# Nanobody mutations against a Roseobacteraceae MarR regulator

The target was a MarR-family DNA-binding transcriptional regulator from Roseobacteraceae.

Target sequence: MTKPAQTPTGTAQDGPVSSPISNSALPDFTGYLIKRSWVTIQRDLRDVLLGFDLSQRSMSVLSVVIGNPDINQSDVAAALSIERSGMVVIVDELEGLDLIRRTRAATDRRAYALRATLKGHQLHERVRAAIIAHEDRIFANISPAERASLHTILLKLVEG

Starting nanobody (numbered sequentially along the chain): EVQLQASGGGLVQAGGSLRLSCAASRSIRAFLRTGWYRQAPGKQRELVASILNDGTTNYPDSVKGRFAISRDNAENTVYLQMNSLKPEDTAVYYCNTLNWDGDRFWGQGTQVTVSS

Backbone model:
């Protein structure tokens, strides 16, 4: 409870120096708090992931491939809502870094099946550890029970 | 693009069982979750079962213990086993899948009618 009720701007990206006071025009809507939380989380996560020289989308693709060996490239794209051209770029990048291998799919020779290399698995484990550390920082003042409840609530919200 | 096709509806006596199937046009094993919804005439559509990517299932109290969701990733199919059916379960049943970006894909409905 450190802010008076006011402020038009002074976003979370500006840091905590002196947040402009929200002067009552922004009541404590849960949706607004979700937005502010997302901004803070995304900023910290982006910095963490930049240390691995891969975008969040490339990391997501690697994670899906690790969890689903030999998955078709198009099914990964569908799972992550990635357009075909963007998916081609990501697969080329990951293969070029020796993090995945592609082969012709057994059921459709025009399609590629994707599988992670040992190097891909090892990178994924380091990324996972970094994300866990990131979440521990973000949620440091939130109990494990509260985090579990929040996760459940957010899933309900996503499911609609 | 994902197309879903729900089937297995029909007429059944109260206390009976039905198994619904939702066949996907592509692999959805990597998607965030798949669910079954139902809508009775004049009522809002409601979730009756969901299964997450990790296998976690969820049911509202109205069907818990009577309905079971499962999936067969090799056949790209998700099932809803409905036991101990009641006339109140009469509805059009829909399946839906959700990817990690929040995009939803709906199947056509299948009618379930439970007679007393």
């Amino acid at each position: 409870m450190t802010k008076p009720a006011q402020t038009p701007t002074g976003t979370a990206q500006d840091g905590p120096v002196s947040s402009p006071i929200s002067n009552s025009a922004l009541p404590d809507f849960t949706g607004y708090l979700i937005k502010r939380s997302w901004v803070t989380i995304q900023r910290d996560l982006r910095d963490v992931l930049l240390g691995f020289d891969l975008s969040q989308r490339s990391m997501s693709v690697l994670s899906v491939v690790i969890g689903n060996p030999d998955i078709n490239q198009s099914d990964v794209a569908a799972a992550l809502s990635i357009e075909r051209s963007g998916m081609v770029v990501i697969v080329d990048e990951l293969e070029g870094l020796d993090l995945i291998r592609r082969t012709r799919a057994a059921t459709d020779r025009r399609a590629y099946a994707l599988r992670a290399t040992l190097k891909g698995h090892q990178l994924h484990e380091r990324v996972r550890a970094a994300i866990i550390a990131h979440e521990d920082r973000i949620f440091a003042n939130i109990s494990p029970a509260e985090r579990a409840s929040l996760h459940t609530i957010l899933l309900k919200l996503v499911e609609g | 693009e994902v197309q879903l096709q729900a089937s297995g509806g029909g007429l059944v006596q109260a206390g009976g069982s039905l198994r619904l199937s939702c066949a996907a046009s592509r692999s959805i094993r990597a998607f965030l979750r798949t669910g079954w919804y139902r809508q009775a005439p004049g009522k809002q559509r409601e979730l009756v079962a969901s299964i997450l990517n990790d296998g976690t299932t969820n049911y509202p109290d109205s069907v818990k213990g009577r309905f079971a969701i499962s999936r067969d990733n090799a056949e790209n199919t998700v099932y809803l086993q409905m036991n101990s059916l009641k006339p109140e379960d009469t509805a059009v049943y829909y399946c839906n899948t959700l990817n990690w970006d929040g995009d939803r894909f709906w199947g056509q409905g299948t009618q379930v009618t439970v007679s007393s």

All structures and outcomes below are a structural model's predictions, plausible but never checked by experiment.

## Trial 1: A30G

A30G was predicted to be neutral, so the starting design remained the template, the best design so far. Ala30 in the binder's CDR1 only grazed the target's Val64, Asn68, Ile71 and Ala79, and glycine did the same. Nearby, the binder's Ser27 traded packing for a hydrogen bond with target Asp75, and a few other contacts came and went with no net gain. The alanine methyl group apparently contributed little.

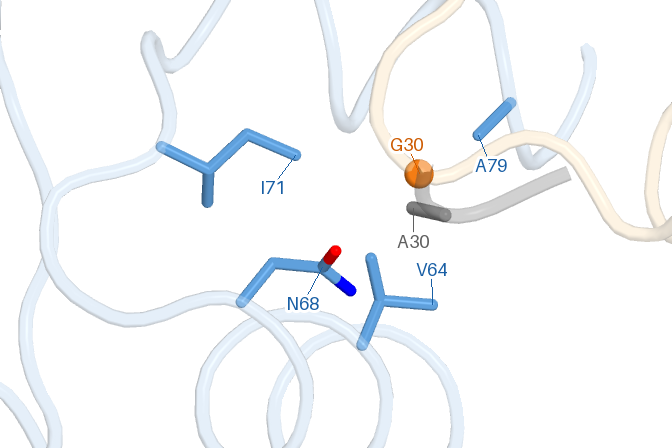
A30G near target Val64, Asn68, Ile71 and Ala79, with the old side chain in gray, the new one in orange and target residues in blue. Throughout, dashed lines are the polar contacts of just the one model drawn; the text counts only contacts that most of the models share.

## Trial 2: R26L/A30M

The predicted effect of R26L/A30M was strongly negative. In the template, CDR1's Arg26 formed a salt bridge with target Asp75, hydrogen-bonded to the Ser74 backbone and lay against Ala78. Leucine can provide neither polar interaction, and methionine may have been too large for position 30. The model found no reliable binding pose, and the two mutations could not be judged separately.

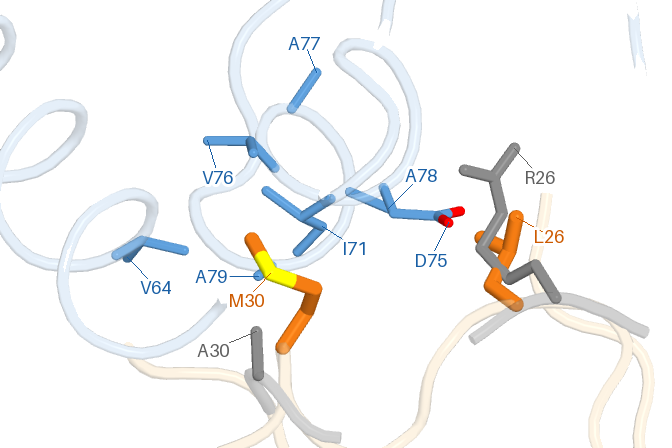
R26L/A30M overlaid on the template's pose, near target Val64, Ile71 and Asp75 to Ala79.

## Trial 3: R29Y

R29Y was predicted to be highly deleterious. Arg29 in CDR1 had rested against the target's loop residue Asn68 and hydrogen-bonded to it, whereas the tyrosine variant could not be placed with confidence. Tyrosine can form hydrogen bonds too, so the trouble may have been its rigid ring or the missing positive charge.

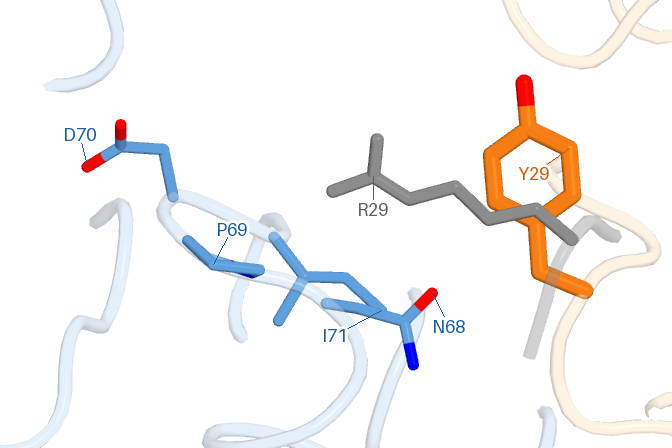
R29Y superimposed on the template's pose, beside target Asn68, Pro69, Asp70 and Ile71.

## Trial 4: N99D

With N99D, the nanobody was expected to be a much weaker binder. Asn99 in CDR3 hydrogen-bonded to the backbone of target Ala78 and to Ser81 while packing against Ala79. Aspartate has nearly the same shape, but it lacks the amide donor and would bring a negative charge close to a backbone carbonyl. That mismatch may explain why no dependable pose emerged.

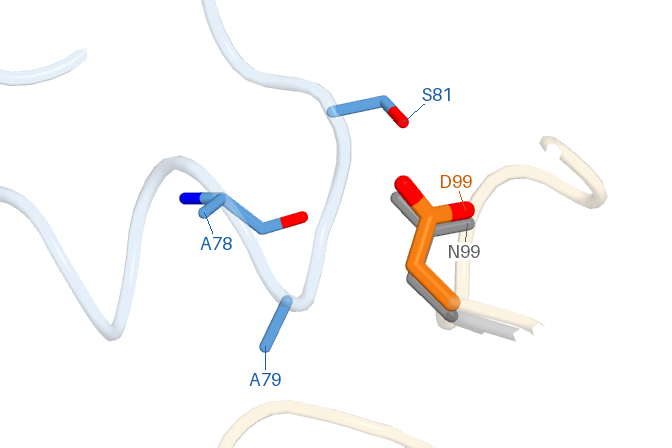
N99D laid onto the template's pose, with target Ala78, Ala79 and Ser81.

## Trial 5: R104H

For R104H, the predicted effect was negative. The CDR3 residue Arg104 reached the backbone of Val158 and Glu159, near the target's C-terminus, forming hydrogen bonds to both and packing against Glu159. Histidine merely brushed Glu159. Being shorter and mostly uncharged, it was probably unable to reach and satisfy those backbone acceptors.

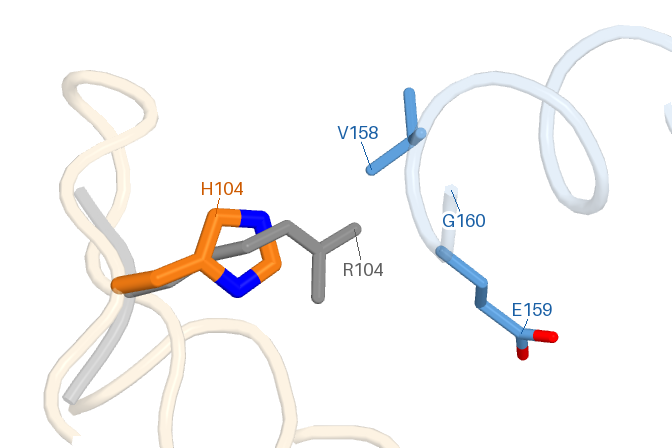
R104H next to target Val158, Glu159 and Gly160.

## Trial 6: S27I/R29F

The CDR1 pair S27I/R29F was predicted to be very deleterious. The template's Ser27 sat against target Asp75 and its Arg29 engaged Asn68, but the variant had no trustworthy pose. Both mutations put hydrophobic groups beside polar partners. Given the tyrosine result, the ring at position 29 could have been enough, leaving the effect of Ile27 unknown.

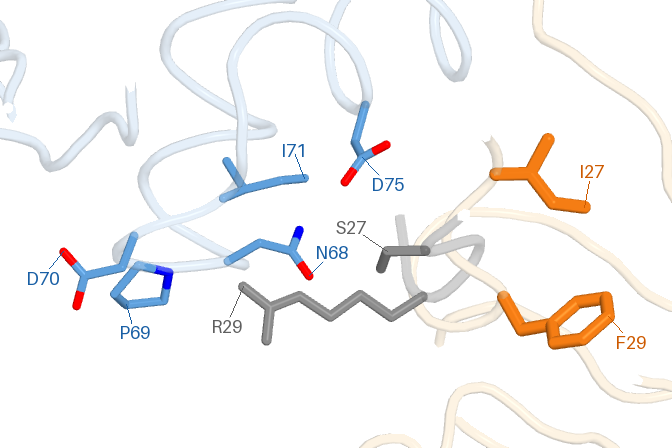
S27I/R29F overlaid on the template's pose, near target Asn68 to Ile71 and Asp75.

## Trial 7: S27Y/F31S

S27Y/F31S was expected to give a far weaker binder. Phe31 in CDR1 had covered the target's Ala78 and Ala79, a small nonpolar helical patch well suited to a flat ring. Serine would leave that patch largely bare, while tyrosine at position 27 might crowd target Asp75. Either could account for the model's failure to settle on a pose.

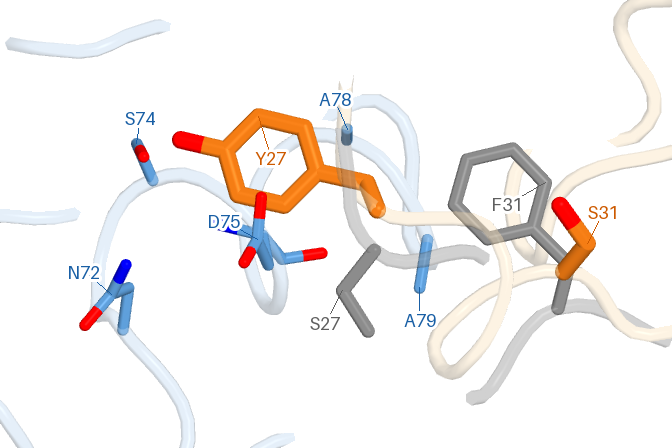
S27Y/F31S placed on the template's pose, with target Asn72, Ser74, Asp75, Ala78 and Ala79.

## Trial 8: F31T/L98Y

A large negative effect was predicted for F31T/L98Y. Threonine offered much less surface than Phe31 for the target's alanine pair, and tyrosine replaced CDR3's Leu98, which had packed against target Val158. The binding pose was too uncertain to read new contacts from. Both variants lacking Phe31 fared badly, suggesting that the ring mattered, although each carried a second mutation.

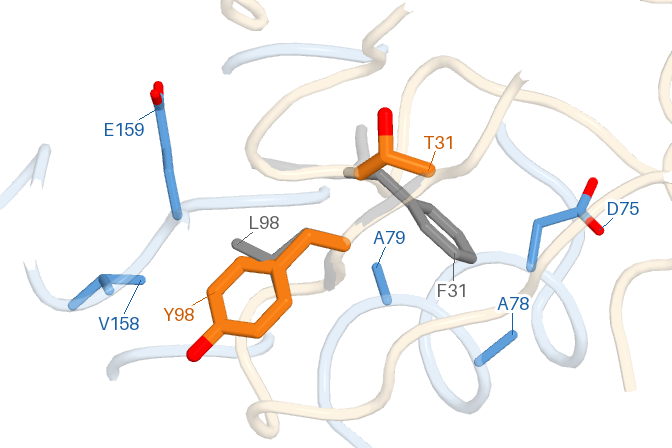
F31T/L98Y superimposed on the template's pose, near target Asp75, Ala78, Ala79, Val158 and Glu159.

## Trial 9: N99S

N99S was predicted to be severely deleterious, and again no convincing pose was found. Serine is uncharged and can donate a hydrogen bond, but it was probably too short to link target Ala78 and Ser81 as Asn99 had. Together with the aspartate result, this suggested that the position needed both asparagine's reach and its amide chemistry.

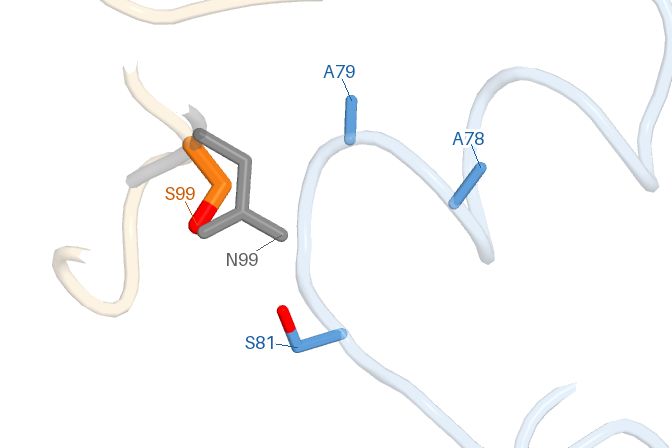
N99S with target Ala78, Ala79 and Ser81.

## Trial 10: R33S

The predicted effect of R33S was strongly positive, and this variant became the template. Arg33 in CDR1 had pressed against target Glu159 without forming a salt bridge, despite their opposite charges. Serine instead made a hydrogen bond to that glutamate. The small hydroxyl side chain probably gave Glu159 both room and a well-placed partner, which outweighed the loss of packing between binder Ser27 and target Asp75.

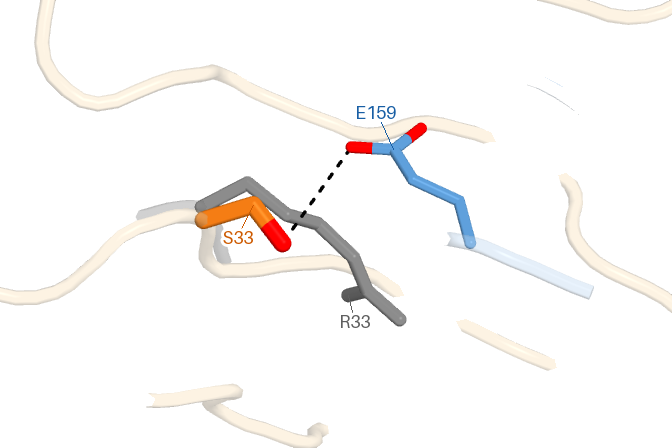
R33S beside target Glu159.

## Trial 11: S50R/L98R

Adding S50R/L98R to the new template was expected to produce a much weaker binder. In CDR2, Ser50's hydrogen bond to target Glu159 gave way to an arginine salt bridge and packing. Arg98 gave up leucine's contact with target Val158, instead hydrogen-bonding to the Val158 and Glu159 backbone and lying against Glu159.

Those contacts looked attractive, but the binder's framework Tyr37 lost its hydrogen bond to the Glu159 backbone, and Arg104 lost its bond to Val158. The added arginines may have displaced better-placed partners and crowded positive charge together, though neither was tested alone.

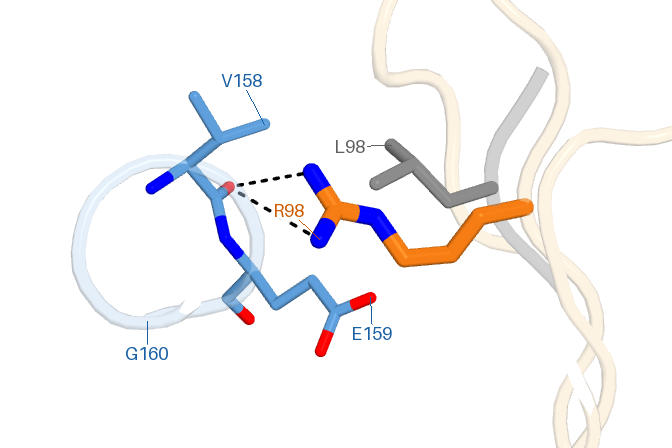
The L98R mutation of this pair, with target Val158, Glu159 and Gly160.

## Trial 12: R29K

R29K came out as neutral in the prediction, leaving the template unchanged. By this stage Arg29 hydrogen-bonded to the backbone of target Pro69 as well as engaging Asn68, while lysine only skimmed Asn68. Those specific bonds therefore seemed dispensable. Since the aromatic replacements had fared so poorly, flexibility or positive charge may have mattered more, perhaps because target Asp70 was nearby.

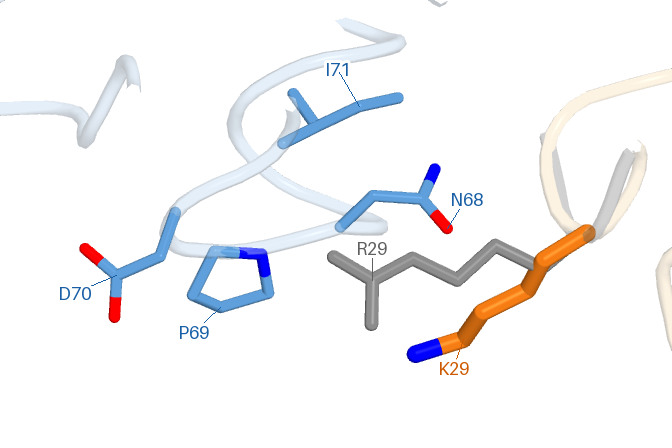
R29K alongside target Asn68, Pro69, Asp70 and Ile71.

## Trial 13: R26E

R26E was predicted to be strongly deleterious, with no credible pose for the complex. Glutamate would face target Asp75 with a like charge in place of Arg26's salt bridge, and it could not donate a hydrogen bond to the Ser74 backbone. This single mutation supported the importance of Arg26, whose loss might also have explained the R26L/A30M result.

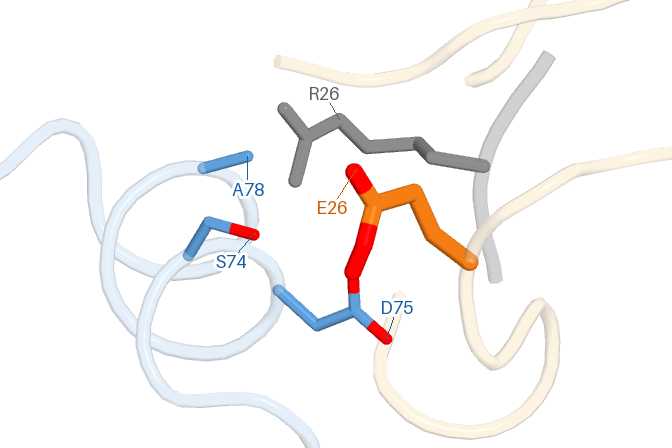
R26E overlaid on the template's pose, with target Ser74, Asp75 and Ala78.

## Trial 14: L32F

The L32F variant was expected to be a stronger binder and took over as the template, retaining R33S. Leu32 in CDR1 had made only glancing contact with target Val158, whereas phenylalanine packed against both Leu155 and Val158. The larger ring probably filled space over this hydrophobic face of the C-terminal helix. The binder's Ser27 also regained its packing against target Asp75.

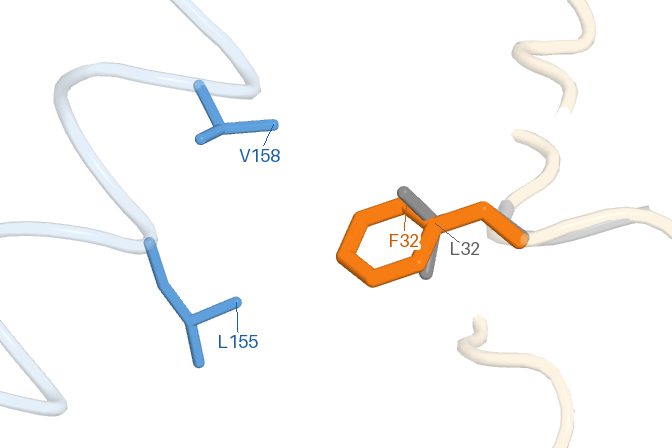
L32F with target Leu155 and Val158.

## Trial 15: N58L/D101A

N58L/D101A was predicted to be beneficial, and both mutations were kept. Asn58 in CDR2 had hardly reached target Glu159, but leucine packed against it. In CDR3, Asp101 had rested on target Ser81, while alanine only grazed Ala79, Leu80 and Ser81.

The binder's Ser33 hydrogen-bonded to Glu159 in this model and Ser50 gained packing there, although Arg104 lost its bond to the Glu159 backbone and Ser27 its packing against Asp75. A snugger fit around the glutamate or removal of the charge at position 101 could have helped, but their contributions were not separated.

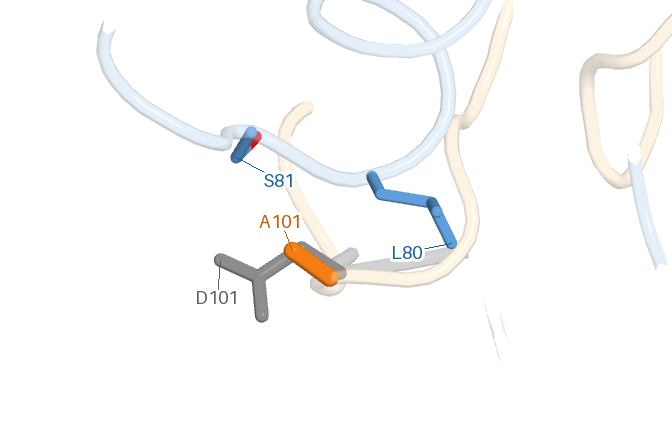
The D101A mutation of this pair, near target Leu80 and Ser81.

## The final design

The best design overall carried L32F/R33S/N58L/D101A. It was expected to be a much stronger binder than the starting nanobody, and its interface was modelled with confidence.

Final sequence: EVQLQASGGGLVQAGGSLRLSCAASRSIRAFFSTGWYRQAPGKQRELVASILNDGTTLYPDSVKGRFAISRDNAENTVYLQMNSLKPEDTAVYYCNTLNWAGDRFWGQGTQVTVSS

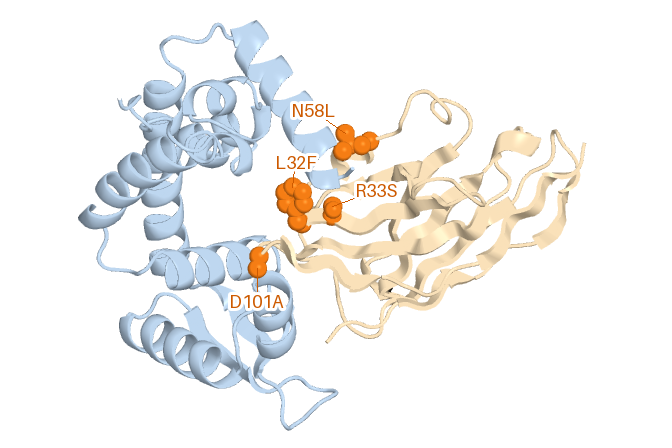
The final complex, with the target in pale blue, the binder in pale orange and side chains that differ from the start as orange spheres.

## What this target wants from a binder

Along the target's Ser74 to Ser81 stretch, the predictions favored keeping the original anchors: a positively charged Arg26 facing Asp75, the Asn99 amide between Ala78 and Ser81, and probably the Phe31 ring over Ala78 and Ala79. The binder's Trp100 also held Ala79 and Leu80, and Asp103 hydrogen-bonded to Ser81, though neither was varied. Beside target Asn68, binder position 29 accepted either arginine or lysine.

At the target's C-terminal helix, the predictions favored a large hydrophobic side chain at binder position 32 against Val158, with Leu52 covering target Leu155. Target Glu159 was best served by hydroxyl groups from Ser33, Ser50 and Tyr37, possibly helped by packing from Leu58. Arg104 supplied the reach to bond with the Val158 backbone.

The predictions argued against acidic residues at binder positions 26 and 99, shorter side chains at 99 and 104, aromatic rings at 29 and, less certainly, small polar residues at 31. They also disfavored crowding target Glu159 with arginines, even when that produced a salt bridge.